Variants of a minibinder against acyl carrier protein

Target, acyl carrier protein: MSNIEERVKKVIAERLSVDEGEIKNESHFIDDLGADSLDLVELVMDLETEFDITIEDEQAEKITSVQSAIDQIEANIG

Starting binder: PSPLELYENMRAEVERVAREVEGSGHQGALRRIYRLLAELGRLVQQIKDAERRGEPEAVIEDLEIRIFGTIRQIARIIRNVRASQ

In silico complex, binder last:
């Protein structure tokens, strides 16, 4: 598991109050992890803080799964 | 959640924040929040109207991005207000 993947899952676990071990890369925040839409907004802001990046609204709106979050972070760190 | 649900959830959160900071000198931040909430309400009406008219998906997607961004702006101000309490 990559360092980014591990850090993303820790942030998700804290925000959504889920067990880190239950988070899969293919998990959807709303459908699988119980997030509401405000949770998604807060999660994106948490990820920006964790990785010291800015995710533009167009990209942030598309973050719906753990893998999509990882992909966006990787795209923004580069 | 539907755009209307997003708006109503944000409005409820804004009202909670307004009560939390009542009388504590955050009037400028609250004014900015209420302007953004009004903008959010207009965007929600626009996306409802666009859906009713059968506008292209690209139009709907642009409105969704603007709704998400407006909610993020409000959330950022709320975080700052709460951090200063």
């Amino acid at each position: 598991m990559s360092n980014i993947e591990e850090r993303v899952k820790k942030v998700i676990a804290e925000r959504l109050s889920v067990d880190e071990g239950e988070i899969k890369n293919e998990s959807h925040f709303i459908d699988d992890l119980g997030a509401d839409s405000l949770d998604l907004v807060e999660l994106v802001m948490d990820l920006e803080t964790e990785f010291d990046i800015t995710i533009e609204d167009e990209q942030a709106e598309k973050i719906t799964s753990v893998q999509s979050a990882i992909d966006q972070i990787e795209a923004n760190i580069g | 959640p539907s755009p209307l649900e997003l708006y109503e959830n944000m409005r409820a959160e804004v009202e909670r924040v307004a009560r939390e900071v009542e009388g504590s000198g955050h009037q400028g931040a609250l004014r900015r929040i209420y302007r953004l909430l009004a903008e959010l309400g207009r965007l929600v009406q626009q996306i409802k109207d666009a859906e009713r008219r059968g506008e292209p998906e690209a139009v709907i997607e642009d409105l969704e991005i603007r709704i998400f961004g407006t909610i993020r702006q409000i959330a950022r101000i709320i975080r700052n207000v709460r951090a200063s309490q």

Every structure and binding outcome described here was predicted by computation rather than measured.

The first candidate placed R72N in the starting binder, the initial parent sequence, and the prediction was strongly unfavorable to binding. On binder helix 3, R72 had lain against target V41, formed salt bridges with target E48 and D57, and hydrogen-bonded to the backbone of target I55. Asparagine is shorter and uncharged, so it probably could not span these partners, and no reliable bound arrangement emerged.

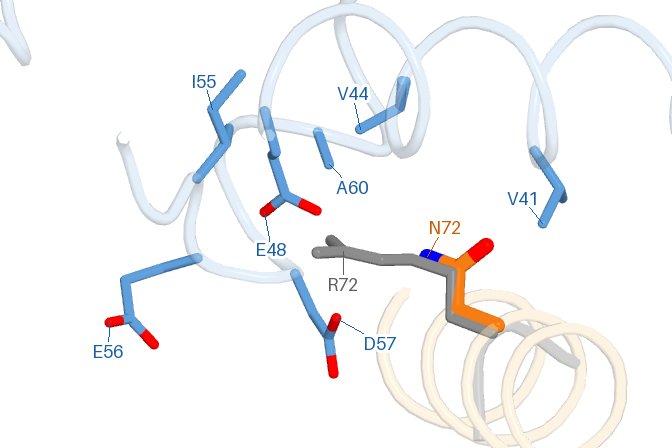
R72N laid onto the parent's pose, with the old side chain in gray, the new one in orange, and target residues including V41, E48, I55 and D57 in blue. Each close-up shows one of several predicted models, with close polar atoms joined by dashes; a bond that most other predictions lack is treated as absent in the text.

F68V/R72Q rendered the binder far less potent in the prediction. Binder F68, also on helix 3, had rested against target V41, A60 and E61. The candidate gave up both that aromatic ring and the charge of R72, and it could not be placed with confidence. Either loss may have been responsible.

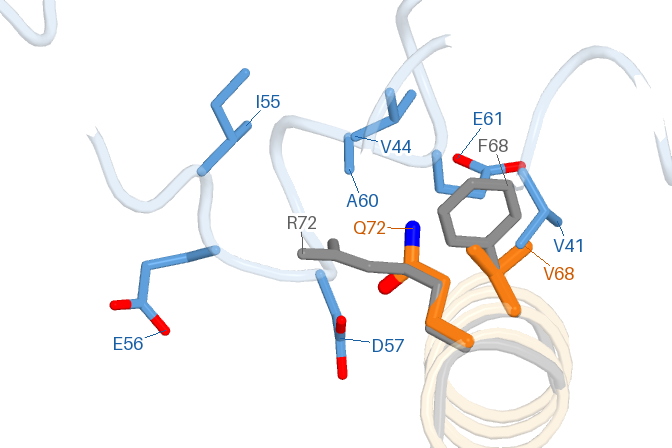
F68V/R72Q laid onto the parent's pose, near target V41, D57, A60 and E61.

With I65K, the target was expected to be held much more weakly. I65 on binder helix 3 had sat against target D57 and E58. Lysine might seem a natural partner for these acids, yet the modelled complex became uncertain, a result the contacts did not explain.

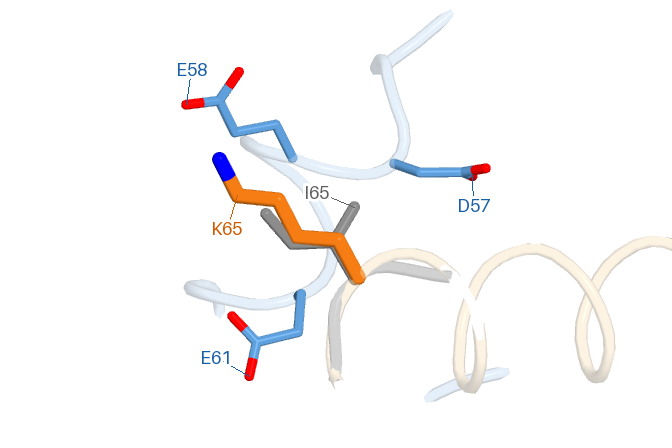
I65K laid onto the parent's pose, beside target D57, E58 and E61.

P1N/I65A seemed inconsequential for predicted binding and was not kept. At the binder's N-terminus, asparagine replaced the proline's contact with target S37 by a hydrogen bond. Binder A65 only grazed target D57, E58 and E61, while binder R72 gained contact with target M45. The bulk of isoleucine may have been dispensable, although a gain at one position could have hidden a loss at the other.

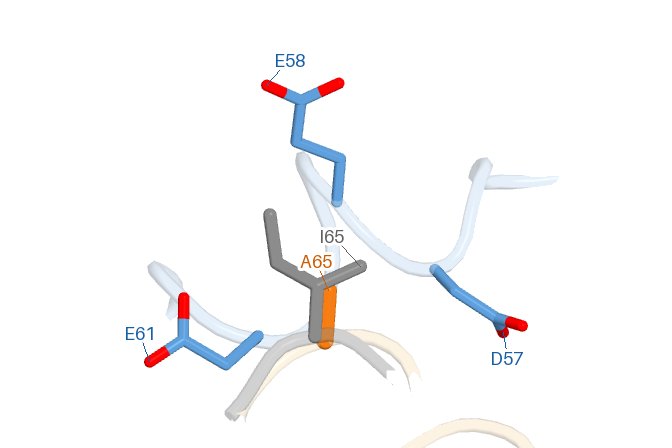
I65A beside target D57, E58 and E61.

R79K left the binder less potent in the model. R79 on binder helix 3 had formed salt bridges with target E42 and D46, hydrogen-bonded to the E42 backbone and leaned on target M45, despite the nearby positive charge of target R15. Lysine preserved the charge but gave no dependable complex, suggesting that arginine's reach and broad hydrogen-bonding group mattered too.

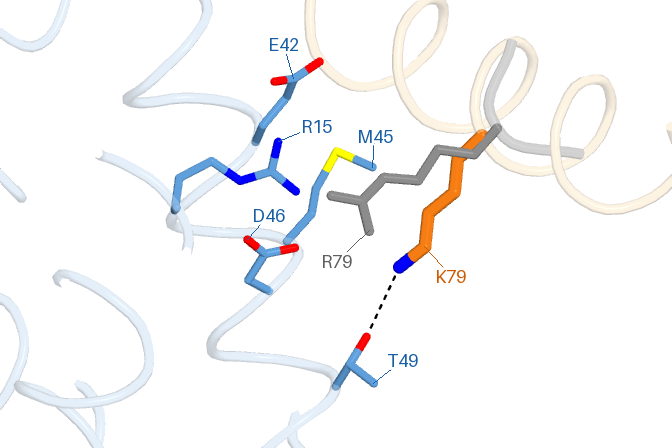
R79K among target R15, E42, M45, D46 and T49.

With G25D, the target was predicted to be held about as tightly as before, and the parent sequence stood. Neither glycine nor aspartate at this binder loop position made steady contact with the target, which probably explains why the added charge mattered so little.

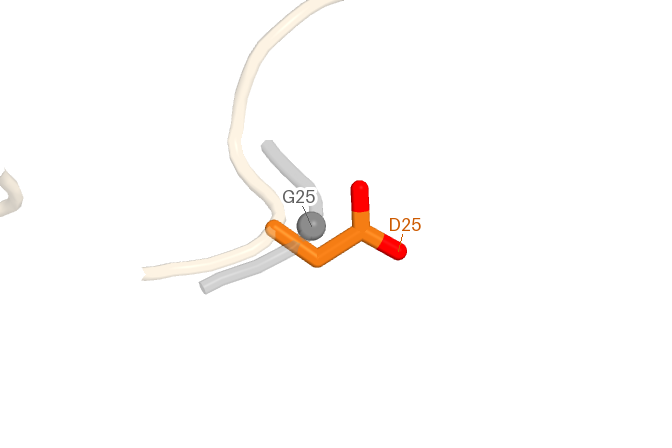
G25D, with no target residue close enough to be drawn.

Placed in the parent sequence, I71E appeared highly unfavorable to computed binding. I71 on binder helix 3 had made a nonpolar contact with target V41, and with glutamate the binder found no convincing position. The likely cost was stripping water from a carboxylate beside a valine that could offer it no polar partner.

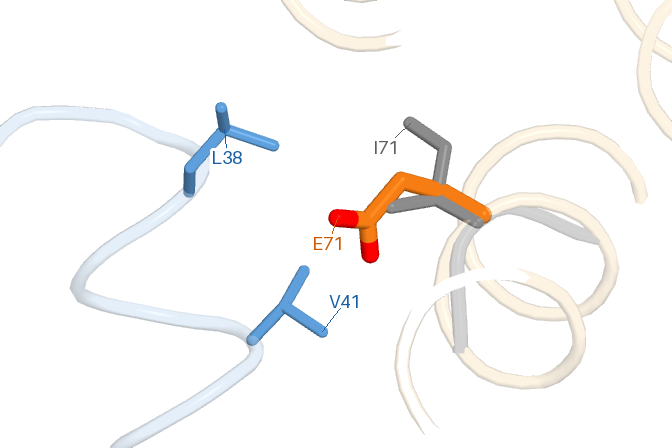
I71E laid onto the parent's pose, near target L38 and V41.

K48R left the binder's predicted potency about the same and was not carried forward. This position on binder helix 2 had no lasting contact with the target as either lysine or arginine. A swap that preserved charge away from the interface presumably had little to act on.

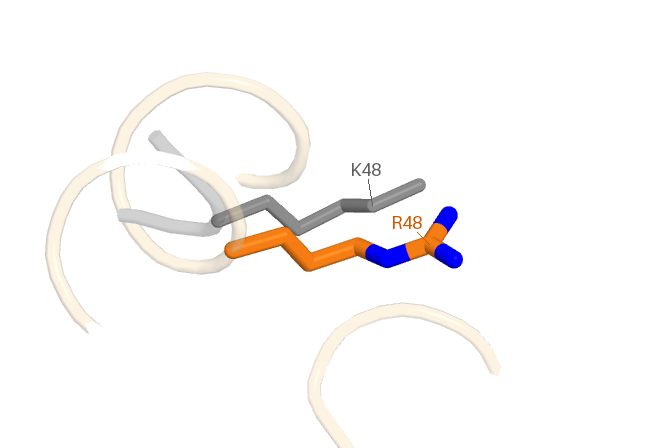
K48R, with no target residue near enough to appear.

With A75E, the computed hold on the target was far weaker. The small side chain of A75, on binder helix 3, had fitted against target M45, and the candidate yielded no trustworthy complex. Glutamate probably crowded this spot while bringing negative charge to an already acidic surface.

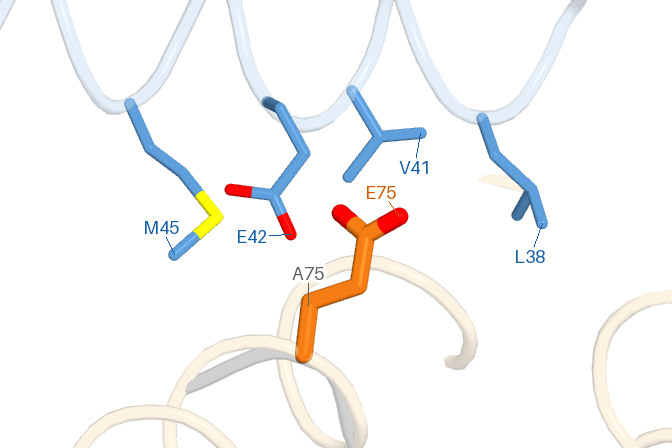
A75E laid onto the parent's pose, near target L38, V41, E42 and M45.

E64Y/F68N seemed very unfavorable to predicted binding. E64 on binder helix 3 had sat near the like charge of target E61, and tyrosine removed that pairing. Asparagine, meanwhile, put a small polar group where binder F68 had covered target V41, A60 and E61. The bound arrangement became uncertain. Loss of the ring was a plausible cause, but neither change was tested alone.

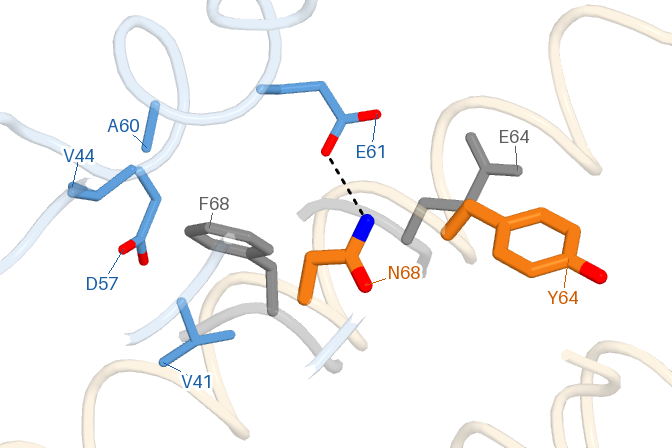
E64Y/F68N near target V41, V44, D57, A60 and E61.

I65R made the binder much less potent in the calculation. The isoleucine's contacts with target D57 and E58 again gave way to an unreliable complex. Taken with I65K, this suggested that binder position 65 did not accommodate a long, positive side chain, whatever the neighboring charges.

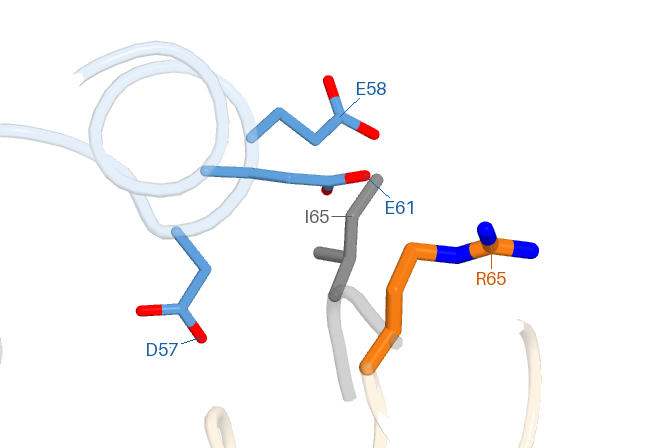
I65R beside target D57, E58 and E61.

Adopting M10E/R79E was predicted to loosen the hold on the target greatly. M10 on binder helix 1 had only brushed target L38, whereas binder R79 had paired with target E42 and D46. Reversing the charge at 79 probably turned attraction into repulsion, and the binder could not be positioned with confidence. A new acid near the nonpolar L38 may also have contributed.

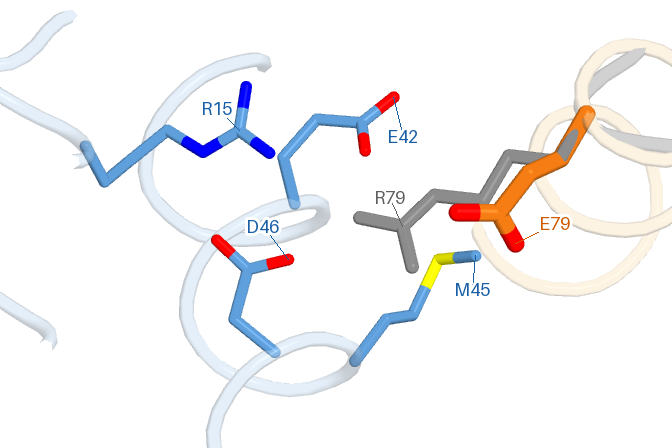
R79E laid onto the parent's pose, among target R15, E42, M45 and D46.

P1W appeared strongly favorable to predicted binding, and this candidate became the parent sequence. Where proline had rested on target S37, tryptophan reached target L40 and hydrogen-bonded to the backbone of target E61. Its large ring system offers both nonpolar surface and a hydrogen-bond donor, which likely suited this spot. Elsewhere, the binder's own E61 gained a salt bridge with target K62 while approaching the like charges of target E58 and E61. Binder R76 lost its contact with target M45 and its salt bridge with target E48, so these seemed dispensable.

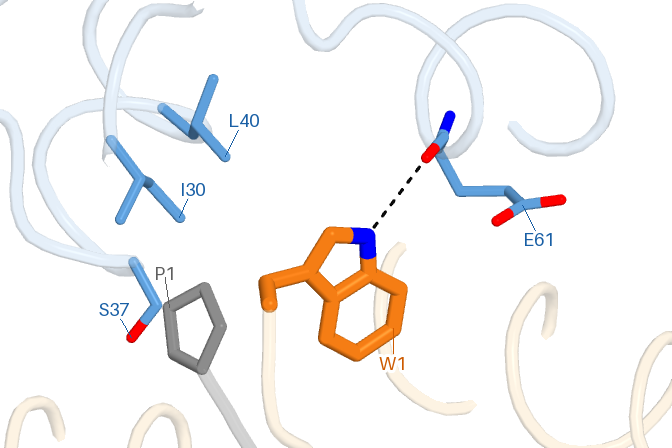
P1W, with the previous binder laid onto the new pose, near target I30, S37, L40 and E61.

E61Y, on binder helix 3, rendered the binder less potent in the prediction. Tyrosine removed the like-charge pairings with target E58 and E61, but only skimmed those residues and gave up the salt bridge with target K62. Binder W1 also lost contact with target L40, while binder R76 regained target M45. The salt bridge may have been worth more than the repulsion cost.

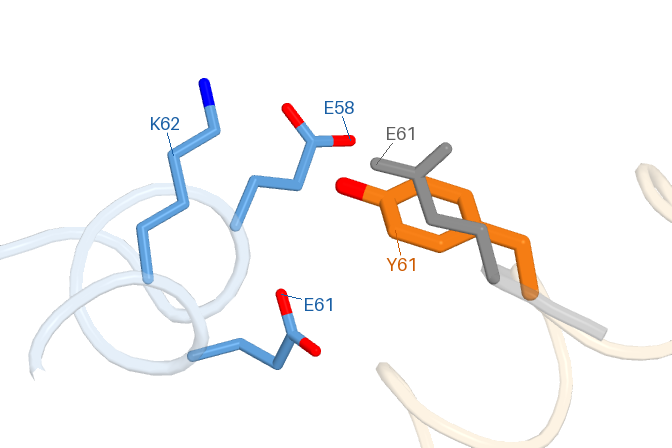
Binder E61Y beside target E58, E61 and K62.

With S2N/E64R, the target was expected to be held much more tightly, and both changes joined P1W in the parent sequence. Arginine at binder position 64 turned a like-charge pairing with target E61 into a salt bridge. In the binder's N-terminal loop, N2 made a backbone hydrogen bond to target S37, where serine had made no steady contact. Binder E5 also settled against S37 and hydrogen-bonded to its side chain and backbone, although W1 lost contact with target L40. Both the charge reversal and the network around S37 could have helped, and their shares could not be separated.

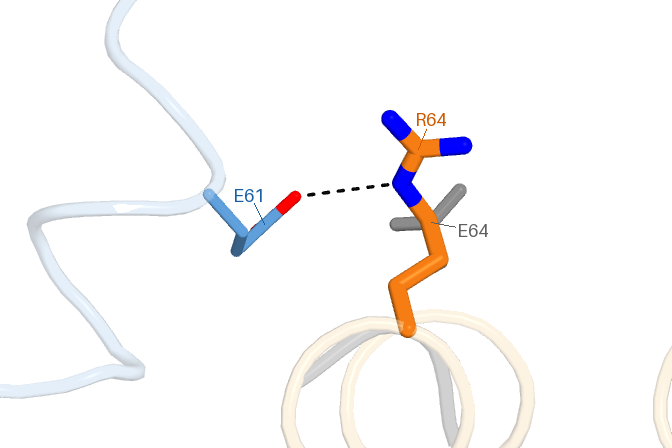
E64R beside target E61.

In this parent sequence, R72H seemed highly unfavorable to modelled binding. Histidine kept the arginine's contact with target M45 but lost target V41, the salt bridges with E48 and D57, and the hydrogen bond to the I55 backbone. Binder W1, N2 and E5 each lost an interaction with target S37, though W1 regained target L40 and binder N9 gained a hydrogen bond to S37. As with asparagine, a shorter and largely neutral side chain apparently could not do the arginine's work.

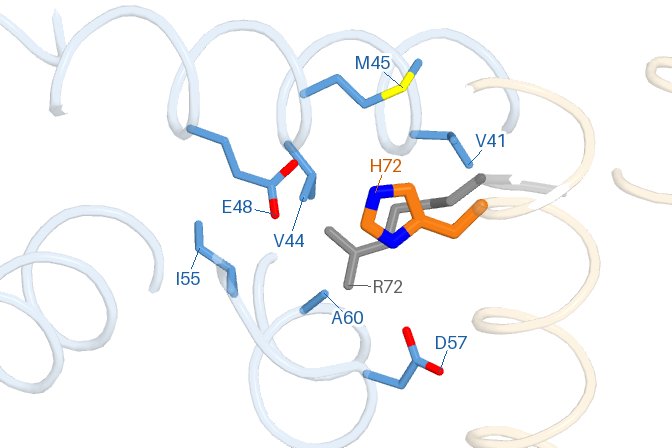
R72H among target V41, M45, E48, I55 and D57.

W1F lowered the binder's predicted potency, so tryptophan stayed. Phenylalanine still lay against target S37 but lost both the packing against target E61 and the hydrogen bond to its backbone. Binder E5 no longer rested on S37, and binder F68 lost contact with target L40. An aromatic ring alone seemed insufficient, perhaps because phenylalanine is smaller and has no side-chain hydrogen-bond donor.

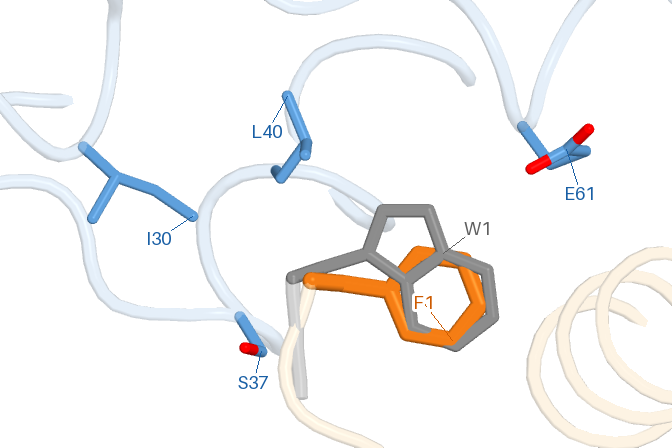
W1F near target I30, S37, L40 and E61.

Adopting I71A was predicted to tighten the hold on the target, and the change was kept. Alanine made only glancing contact with target V41, and binder R72 lost contact with target M45. However, binder W1 now lay against target L40, binder M10 against target L38, and binder F68 against target V44. The smaller side chain may have let the surrounding surfaces fit more closely. Together with I71E, this suggested a position suited to a small, uncharged residue.

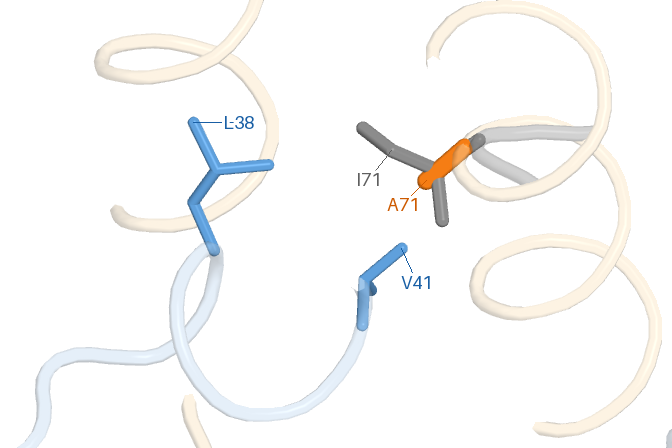
I71A near target L38 and V41.

The best design overall carried P1W/S2N/E64R/I71A. It was predicted to bind far better than the starting binder, and its interface was modelled with confidence.

Final binder: WNPLELYENMRAEVERVAREVEGSGHQGALRRIYRLLAELGRLVQQIKDAERRGEPEAVIEDLRIRIFGTARQIARIIRNVRASQ

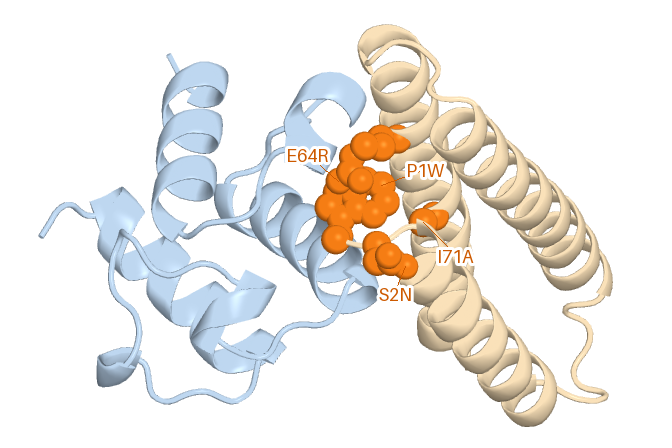
The whole final complex, with the target in pale blue, the binder in pale orange, and the side chains that differ from the start as orange spheres.

The predictions favored a binder whose helix 3 covered the target's nonpolar patch around V41 and M45 and met the surrounding acids with arginines. Binder R72 bridged target E48 and D57, binder R79 bridged target E42 and D46, and every candidate that replaced either fared worse, even with lysine at 79. Binder F68 supplied an aromatic ring against target L40, V41, V44, A60 and E61, and binder R64 paired with target E61, although neither position was varied alone. Small nonpolar side chains were preferred at binder positions 71 and 75, and glutamate over tyrosine at binder position 61, opposite target K62.

At the binder's N-terminus, the predictions favored tryptophan at position 1, against target S37, L40 and E61. In the best design it was accompanied by polar binder residues N2, E5 and N9 around target D36 and S37, and by nonpolar L6 and M10 against target L38. The predictions argued against glutamate at binder positions 71 and 75, and probably 79, against shortening R72, and against lysine or arginine at position 65, despite the target acids beside it.